# Shaping a nanobody against a DUF427 protein

How does a binder grip a surface where aromatic rings and prolines lie among acidic and basic side chains? It has to cover the nonpolar parts while leaving the charged groups either water or a suitable partner. That is the problem at this site, formed by loops, strands and helical residues of a DUF427 domain-containing protein from Gammaproteobacteria.

Target sequence: MKQPSADHPISVSPLAGGLLVQFHGVTIARTQRALALKEAHYPEVYYIPHTDIIPAHFRRTAHSSYCPYKGQASYFSLVAGEQVSENAVWSYEKPYPAVAGIEGHVAFYPDRVTLTVTPA

Starting nanobody (VHH): QLQLVESGGGLVQPGGSLRLSCEASGFTFSFYNMGWYRQAPGKQRELVAFIGQYDDTKYADSVKGRFTISRDNAKNTVYLQMNSLRPEDTAIYYCAKAKPGYDSPDESDMDYWGKGTPVTVSS

This is the structural model for those sequences.
């Protein structure tokens, strides 16, 4: 486990406004409670509460990955009709303390979905 | 459209050095693990080096201590610094992008491949 530092800063804050997530034109999540995670030089990532997804479009997979700063991630594939995007969604179910606020949230690969931020 | 464009290959004498580059486009580069692979004539393609999203690295035993993989997310580029080159390093070198969330260097976990850049190590 690595701690965030000046060389690898991580912050988590509420996103101002709402977030709409679409997959092949189908709304798969909508929230007013997204979190914005900013990490070092990486693009900002939005985390959406699990309760604000449309579960029929998400299929948990056996895949996992590890981030030394955030912990172990589990994965979901996206499904809409005949369209499938494998492991396009991740979640840190037991995040490390420095990012504890992302517990109970999912995040999306931005090249696999359309993310629209809406005014508050 | 996804693209991986390798460059920096060429002819070099044994003991020499080359730096390979792989410029990526058509996807959000910083979210994906990347690898360098090589294929010599008549042989199976094999791992050379693999670099994760957080700069964690894995190397084939045959190149450890001689080759260094690195990435520059601002330039969407993966590099392979090859030092102390040997004739057995002669191959076509390929850049590859991992499937979403895959941190294994297994060739089957790669979902896109560059066209390759040839490297010849010969006296």
């Amino acid at each position: 486990m690595k701690q965030p530092s000046a060389d690898h800063p991580i912050s988590v804050s509420p996103l101002a406004g709402g977030l709409l997530v679409q997959f092949h034109g189908v709304t798969i999540a909508r929230t007013q409670r997204a979190l914005a995670l900013k990490e070092a030089h990486y693009p900002e990532v939005y985390y959406i509460p699990h309760t604000d997804i449309i579960p029929a479009h998400f299929r948990r997979t056996a895949h996992s990955s590890y981030c030394p700063y955030k912990g172990q991630a589990s994965y979901f594939s996206l499904v809409a009709g005949e369209q499938v995007s494998e492991n396009a969604v991740w979640s840190y179910e037991k995040p490390y303390p420095a990012v504890a606020g992302i517990e109970g949230h999912v995040a999306f690969y931005p090249d696999r979905v359309t993310l629209t931020v809406t005014p508050a | 459209q996804l693209q991986l464009v390798e460059s920096g290959g060429g002819l070099v004498q044994p003991g020499g050095s080359l730096r390979l580059s792989c410029e990526a486009s058509g996807f959000t580069f910083s979210f994906y693990n990347m690898g360098w692979y090589r294929q010599a004539p008549g042989k199976q393609r094999e791992l050379v080096a693999f670099i994760g999203q957080y700069d964690d690295t894995k190397y084939a035993d045959s190149v450890k201590g001689r080759f260094t993989i690195s990435r520059d997310n601002a330039k969407n580029t993966v590099y392979l610094q090859m030092n102390s080159l040997r004739p057995e390093d002669t191959a076509i070198y390929y850049c590859a992008k991992a499937k979403p969330g895959y941190d294994s260097p297994d060739e089957s976990d790669m979902d896109y491949w560059g066209k390759g850049t040839p490297v010849t190590v010969s006296s």

All structures and changes in binding described here are computed, not measured. Numbering runs sequentially along each chain and follows no antibody scheme. Swaps are made in the binder, whose binding loops are CDR1, CDR2 and CDR3, and each round is compared with the best design so far.

## Round 1: Y54K+P100F

What do lysine in CDR2 and phenylalanine in CDR3 do?

Result: The pair is predicted to impair binding. Binder Y54 starts against target H8, E39, Y42 and C67, with hydrogen bonds to E39 and K70, while binder P100 rests on target Y109 and R112. The variant cannot be placed reliably, and either swap could be responsible.

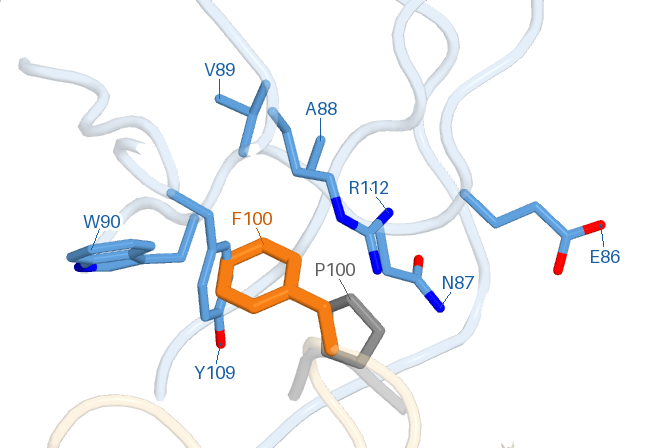
P100F laid onto the earlier pose, with the old side chain gray, the new one orange and target residues, including Y109 and R112, blue. In every panel, a dashed line is a polar contact in that particular model; the discussion ignores those that don't recur across predictions.

## Round 2: P100L+D109N

How does CDR3 fare with a leucine and one less acid?

Result: It ranks worse. Binder D109 has no lasting target contact, so losing the proline ring against target Y109 and R112 seems the likelier cause, although the new pose is uncertain.

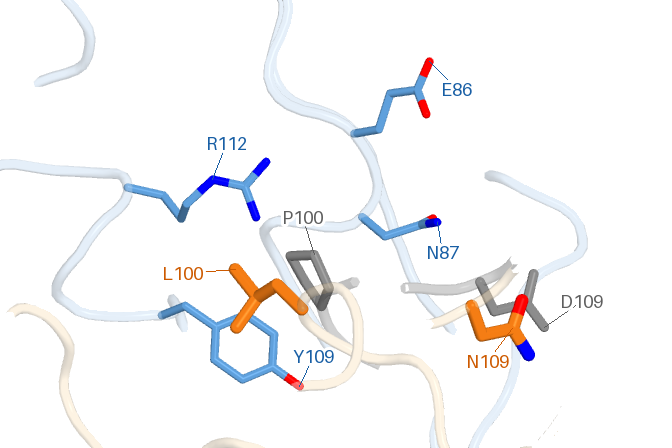
P100L+D109N with target E86, N87, Y109 and R112.

## Round 3: K58E+P100F

What if phenylalanine at 100 accompanies a CDR2 charge reversal?

Result: The modelled interaction gets weaker, and no dependable pose emerges. Binder K58 has no regular target partner, which again points toward P100. Proline may suit this spot because it is compact and stiffens the loop.

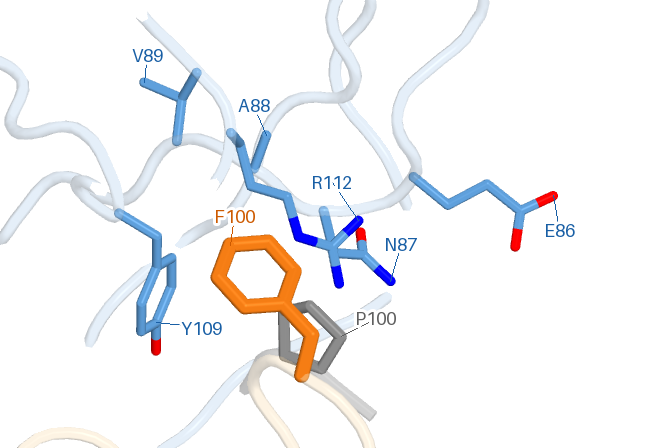
P100F with target N87, Y109 and R112.

## Round 4: K97E

What follows from turning a CDR3 lysine into glutamate?

Result: The swap is predicted to be deleterious. Binder K97 lies near the similarly charged target R112, so an acid looks attractive on paper. The variant has no trustworthy pose, and the contacts do not explain the loss.

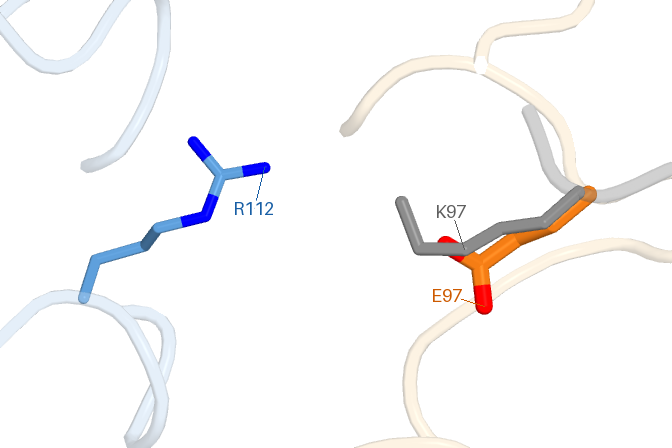
K97E with target R112.

## Round 5: Y32H+D111T

How do histidine in CDR1 and threonine in CDR3 compare?

Result: They rank worse. Binder Y32 lies against target Y109 and D111 and hydrogen-bonds to the latter, whereas the binder's own D111 only grazes target R112. The shorter histidine may miss that bond, but its placement is unresolved.

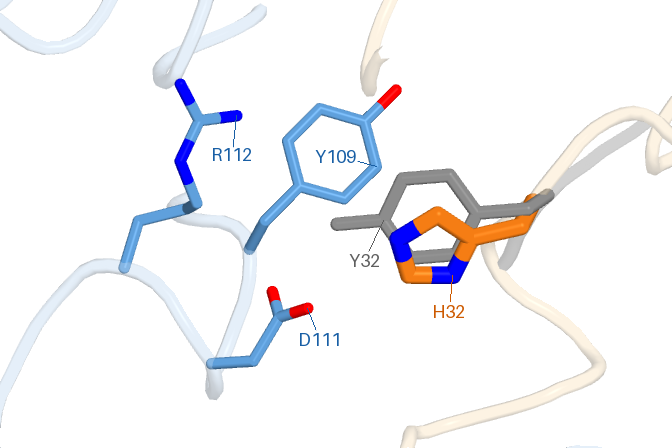
Y32H with target Y109, D111 and R112.

## Round 6: T28R+Y54V

What about arginine in CDR1 with valine in CDR2?

Result: Predicted binding is impaired. Binder T28 sits against target P110, where arginine may be too bulky, and valine lacks the ring and hydroxyl that binder Y54 offers target Y42, E39 and K70. Without a reliable pose, both explanations are tentative.

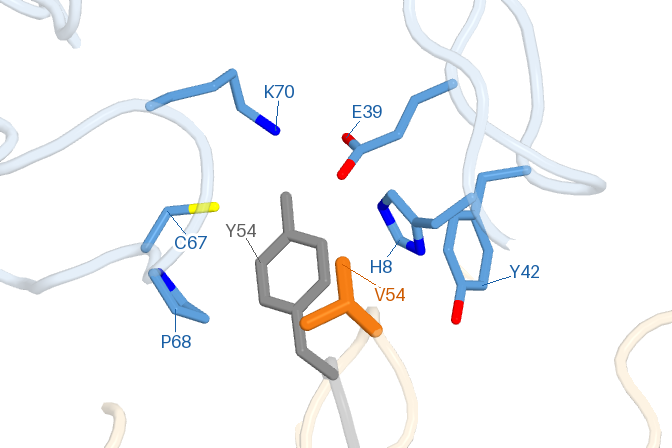
Y54V with target H8, E39, Y42, C67 and K70.

## Round 7: P100L+Y102P

What happens when CDR3 loses one proline and gains another?

Result: The variant ranks worse, with its position unsettled. The swaps remove the rings that meet target Y109, R112 and H63, and relocating proline may also reshape the loop.

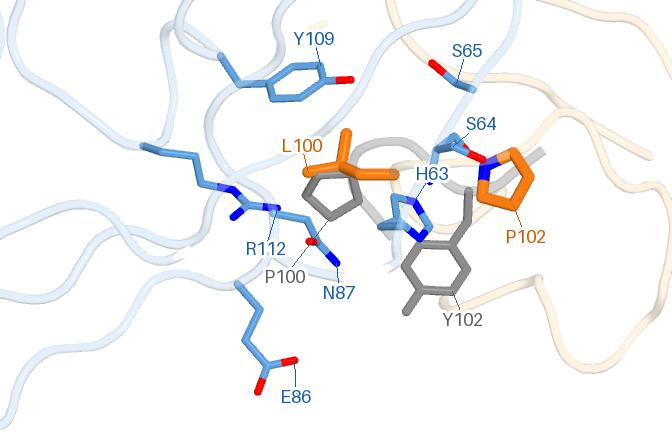
P100L+Y102P with target H63, Y109 and R112.

## Round 8: Q53R

What does arginine do in place of a CDR2 glutamine?

Result: The modelled interaction gets far stronger, and Q53R is carried forward. Binder Q53 has a backbone hydrogen bond to target Y42, while R53 only brushes target Y42, W90 and Y109.

Three hydrogen bonds appear elsewhere: binder Y32 to target R112, and backbone bonds from binder T28 to target D111 and binder Y54 to target Y42. Y54 also gives up its contact with target C67 and its bond to K70. The benefit may therefore come from the whole interface settling differently.

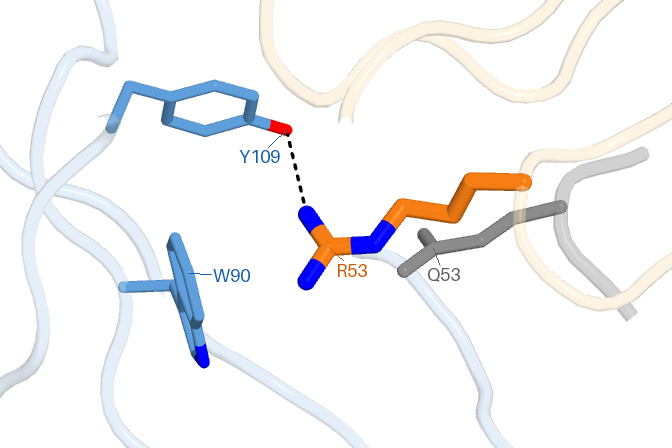
Q53R with target W90 and Y109.

## Round 9: Y32N+Y54G

What if tyrosines in CDR1 and CDR2 both shrink?

Result: The design ranks far worse and cannot be positioned with confidence. Binder Y32 bonds to target D111 and R112, and binder Y54 leans on target E39 and Y42. Asparagine and glycine probably cannot span those gaps.

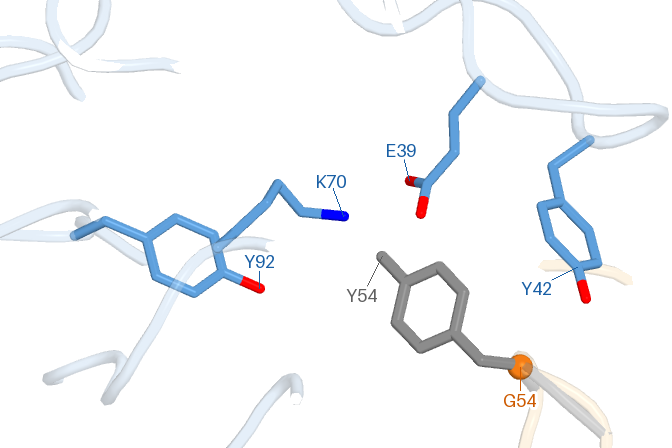
Y54G laid onto the earlier pose, with target E39, Y42 and K70.

## Round 10: R53A+G101M

How do alanine in CDR2 and methionine in CDR3 fare?

Result: Together they are predicted to be strongly deleterious. Binder G101 makes backbone hydrogen bonds to target H63 and Y109, a close approach that a side chain could obstruct. However, the favorable R53 is lost too, and no clear pose separates the effects.

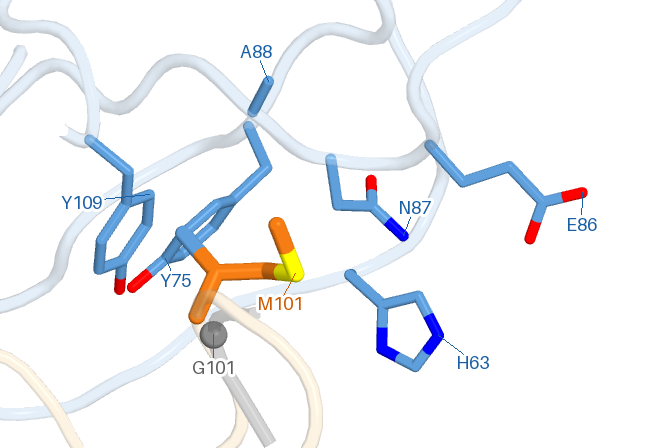
G101M with target H63, Y75 and Y109.

## Round 11: F27Y+S104G

What comes of adding a hydroxyl in CDR1 and a glycine in CDR3?

Result: The pair is predicted to improve binding, and both swaps stay. Binder residue 27 skims target D111 before and after, and binder residue 104 has no stable contact in either form. These contacts leave the gain unexplained.

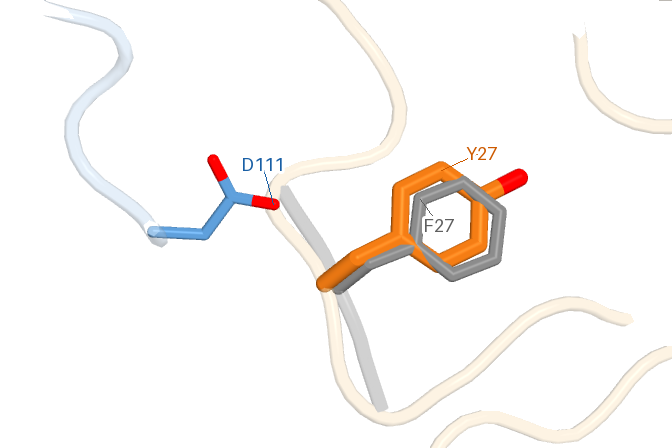
F27Y with target D111.

## Round 12: F31N+G101F

What if CDR1 loses a phenylalanine and CDR3 gains one?

Result: The modelled interaction gets much weaker, with no credible pose. Binder F31 nestles among target P43, V45, W90, Y109 and P110, a nonpolar patch that probably suits asparagine poorly. A ring at binder 101 may also disrupt the backbone bonds there.

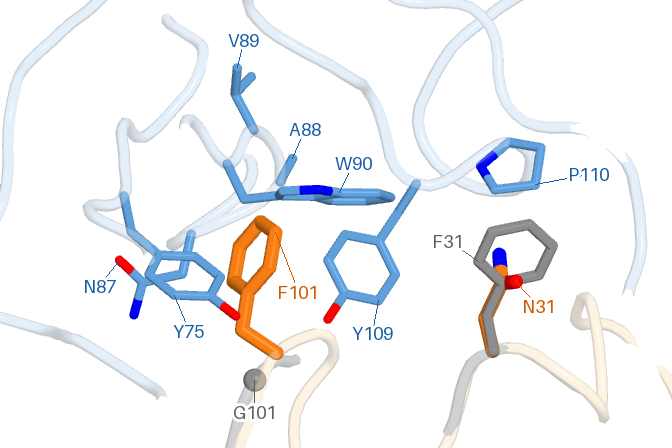
F31N+G101F laid onto the earlier pose, with target Y75, W90, Y109 and P110.

## Round 13: D103N

Does changing a CDR3 acid to its amide matter?

Result: The swap is predicted to be neutral and is not kept. Binder D103 has only glancing contact with target S65 and Y66, and N103 has none that persists, so this charge seems to contribute little.

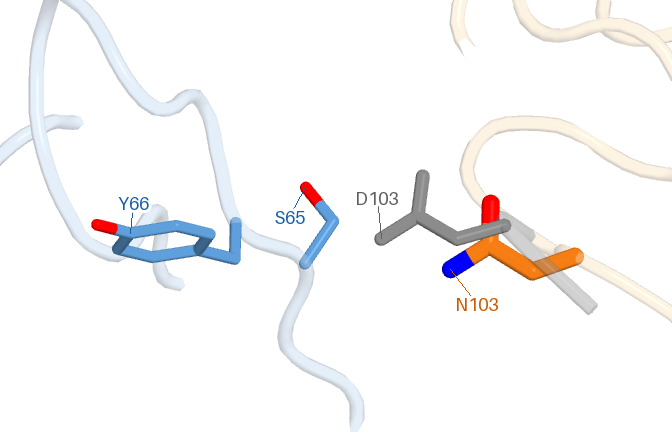
D103N with target S65 and Y66.

## Round 14: D55R

How does exchanging a CDR2 acid for a base play out?

Result: It ranks worse. Binder D55 hydrogen-bonds to target Y42, which R55 scarcely reaches. Binder R53 gains a backbone bond to that tyrosine and binder Y54 regains target H8 and C67, but binder T28 and S30 lose their packing against target D111 and P43. The losses apparently outweigh the gains.

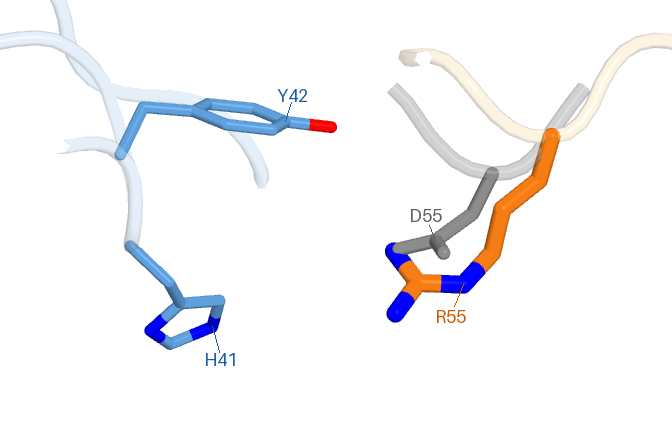
D55R with target H41 and Y42.

## Round 15: Y54F+D55G

What if two CDR2 neighbors shed their polar groups?

Result: This is predicted to impair binding. Binder F54 still lies against target Y42 and makes a backbone bond to it, but G55 loses the aspartate's bond to the same residue. That suggests position 55 as the cause, without isolating it.

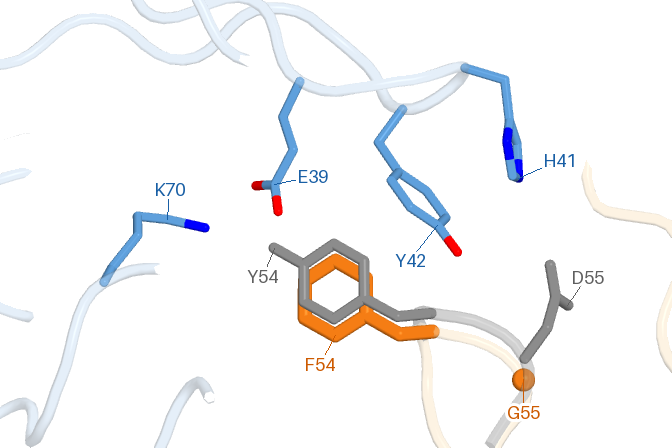
Y54F+D55G with target E39, H41, Y42 and K70.

## Round 16: P100L+G101S

How does leucine-serine compare with proline-glycine in CDR3?

Result: It ranks far worse. Binder P100 now meets target N87, Y109 and R112, beside the backbone bonds of G101. The variant's geometry is uncertain, but proline and glycine may permit a loop shape that their replacements disfavor.

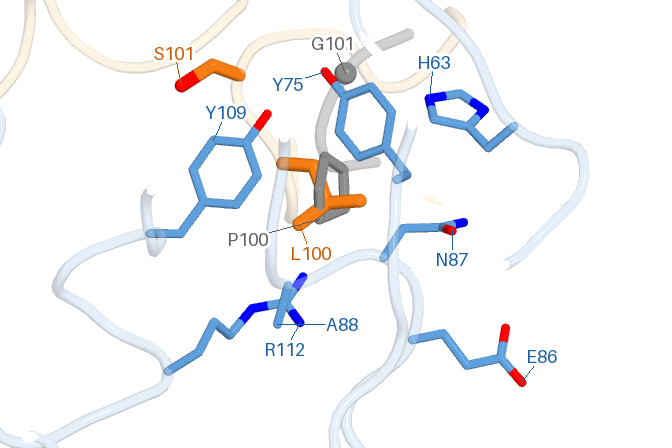
P100L+G101S with target H63, N87, Y109 and R112.

## Round 17: N33G+K99R

What do glycine in CDR1 and arginine in CDR3 bring?

Result: They are predicted to be beneficial, and both are kept. Binder K99 has no steady partner, whereas R99 forms a salt bridge with target E86, plausibly through its longer reach and broader charged group. Binder R53 also settles onto target W90. Binder residue 33 has no consistent contact either way, though glycine could help indirectly.

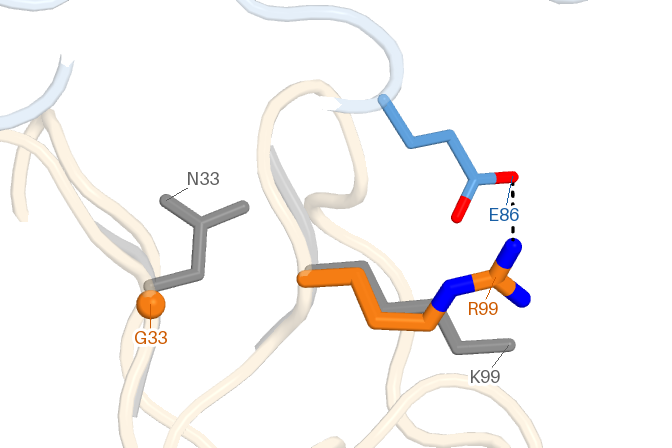
N33G+K99R with target E86.

## Round 18: S30G+D55T

What do glycine in CDR1 and threonine in CDR2 bring?

Result: The modelled interaction gets far weaker. Binder S30's packing against target P43 fades to a light touch, and T55 merely grazes target H41 and Y42, without the aspartate's hydrogen bond. Binder T28 and Y32 lose their bonds to target D111 and R112, respectively, and binder R53 its packing on target W90, suggesting that the disturbance spreads.

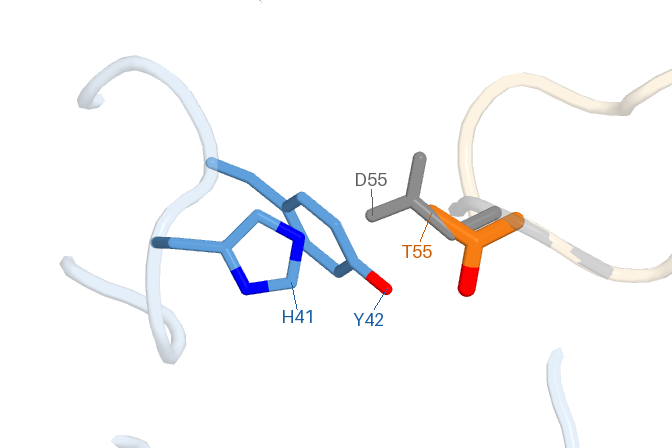
D55T with target H41 and Y42.

## Which design ranks best overall?

The design from round 17, carrying F27Y+N33G+Q53R+K99R+S104G, ranks far better than the start and has a confidently predicted interface.

Final sequence: QLQLVESGGGLVQPGGSLRLSCEASGYTFSFYGMGWYRQAPGKQRELVAFIGRYDDTKYADSVKGRFTISRDNAKNTVYLQMNSLRPEDTAIYYCAKARPGYDGPDESDMDYWGKGTPVTVSS

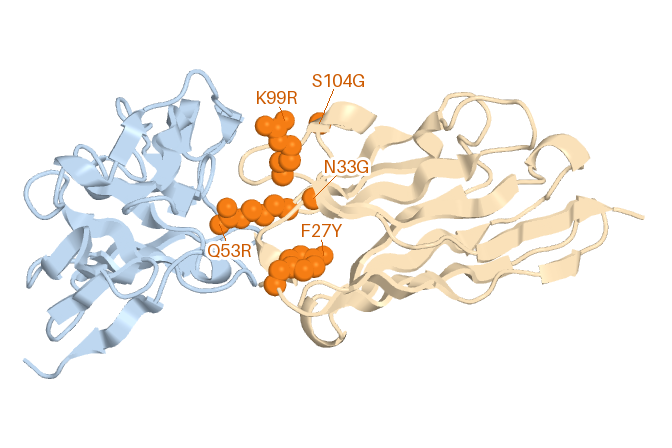
The final complex, with the target pale blue, the binder pale orange and side chains that differ from the start as orange spheres.

## What does this target want from a binder?

The predictions favor aromatic binder residues: F31 on the nonpolar patch around target W90 and Y109, Y32 bonding to target D111 and R112, and Y54 against target Y42. In CDR3 they favor compact P100 beside G101, whose backbone bonds to target H63 and Y109. These preferences are inferred from contacts and paired swaps.

Arginine at binder 53 has the clearest single-swap support. The models also prefer aspartate at binder 55 for its bond to target Y42 and, alongside G33, arginine at binder 99 facing target E86.

They disfavor replacing the interface aromatics with smaller or charged residues, enlarging binder 100 or 101, and giving up D55. They also prefer lysine to glutamate at binder 97 despite the nearby target R112, so charge pairing alone is an unreliable guide here.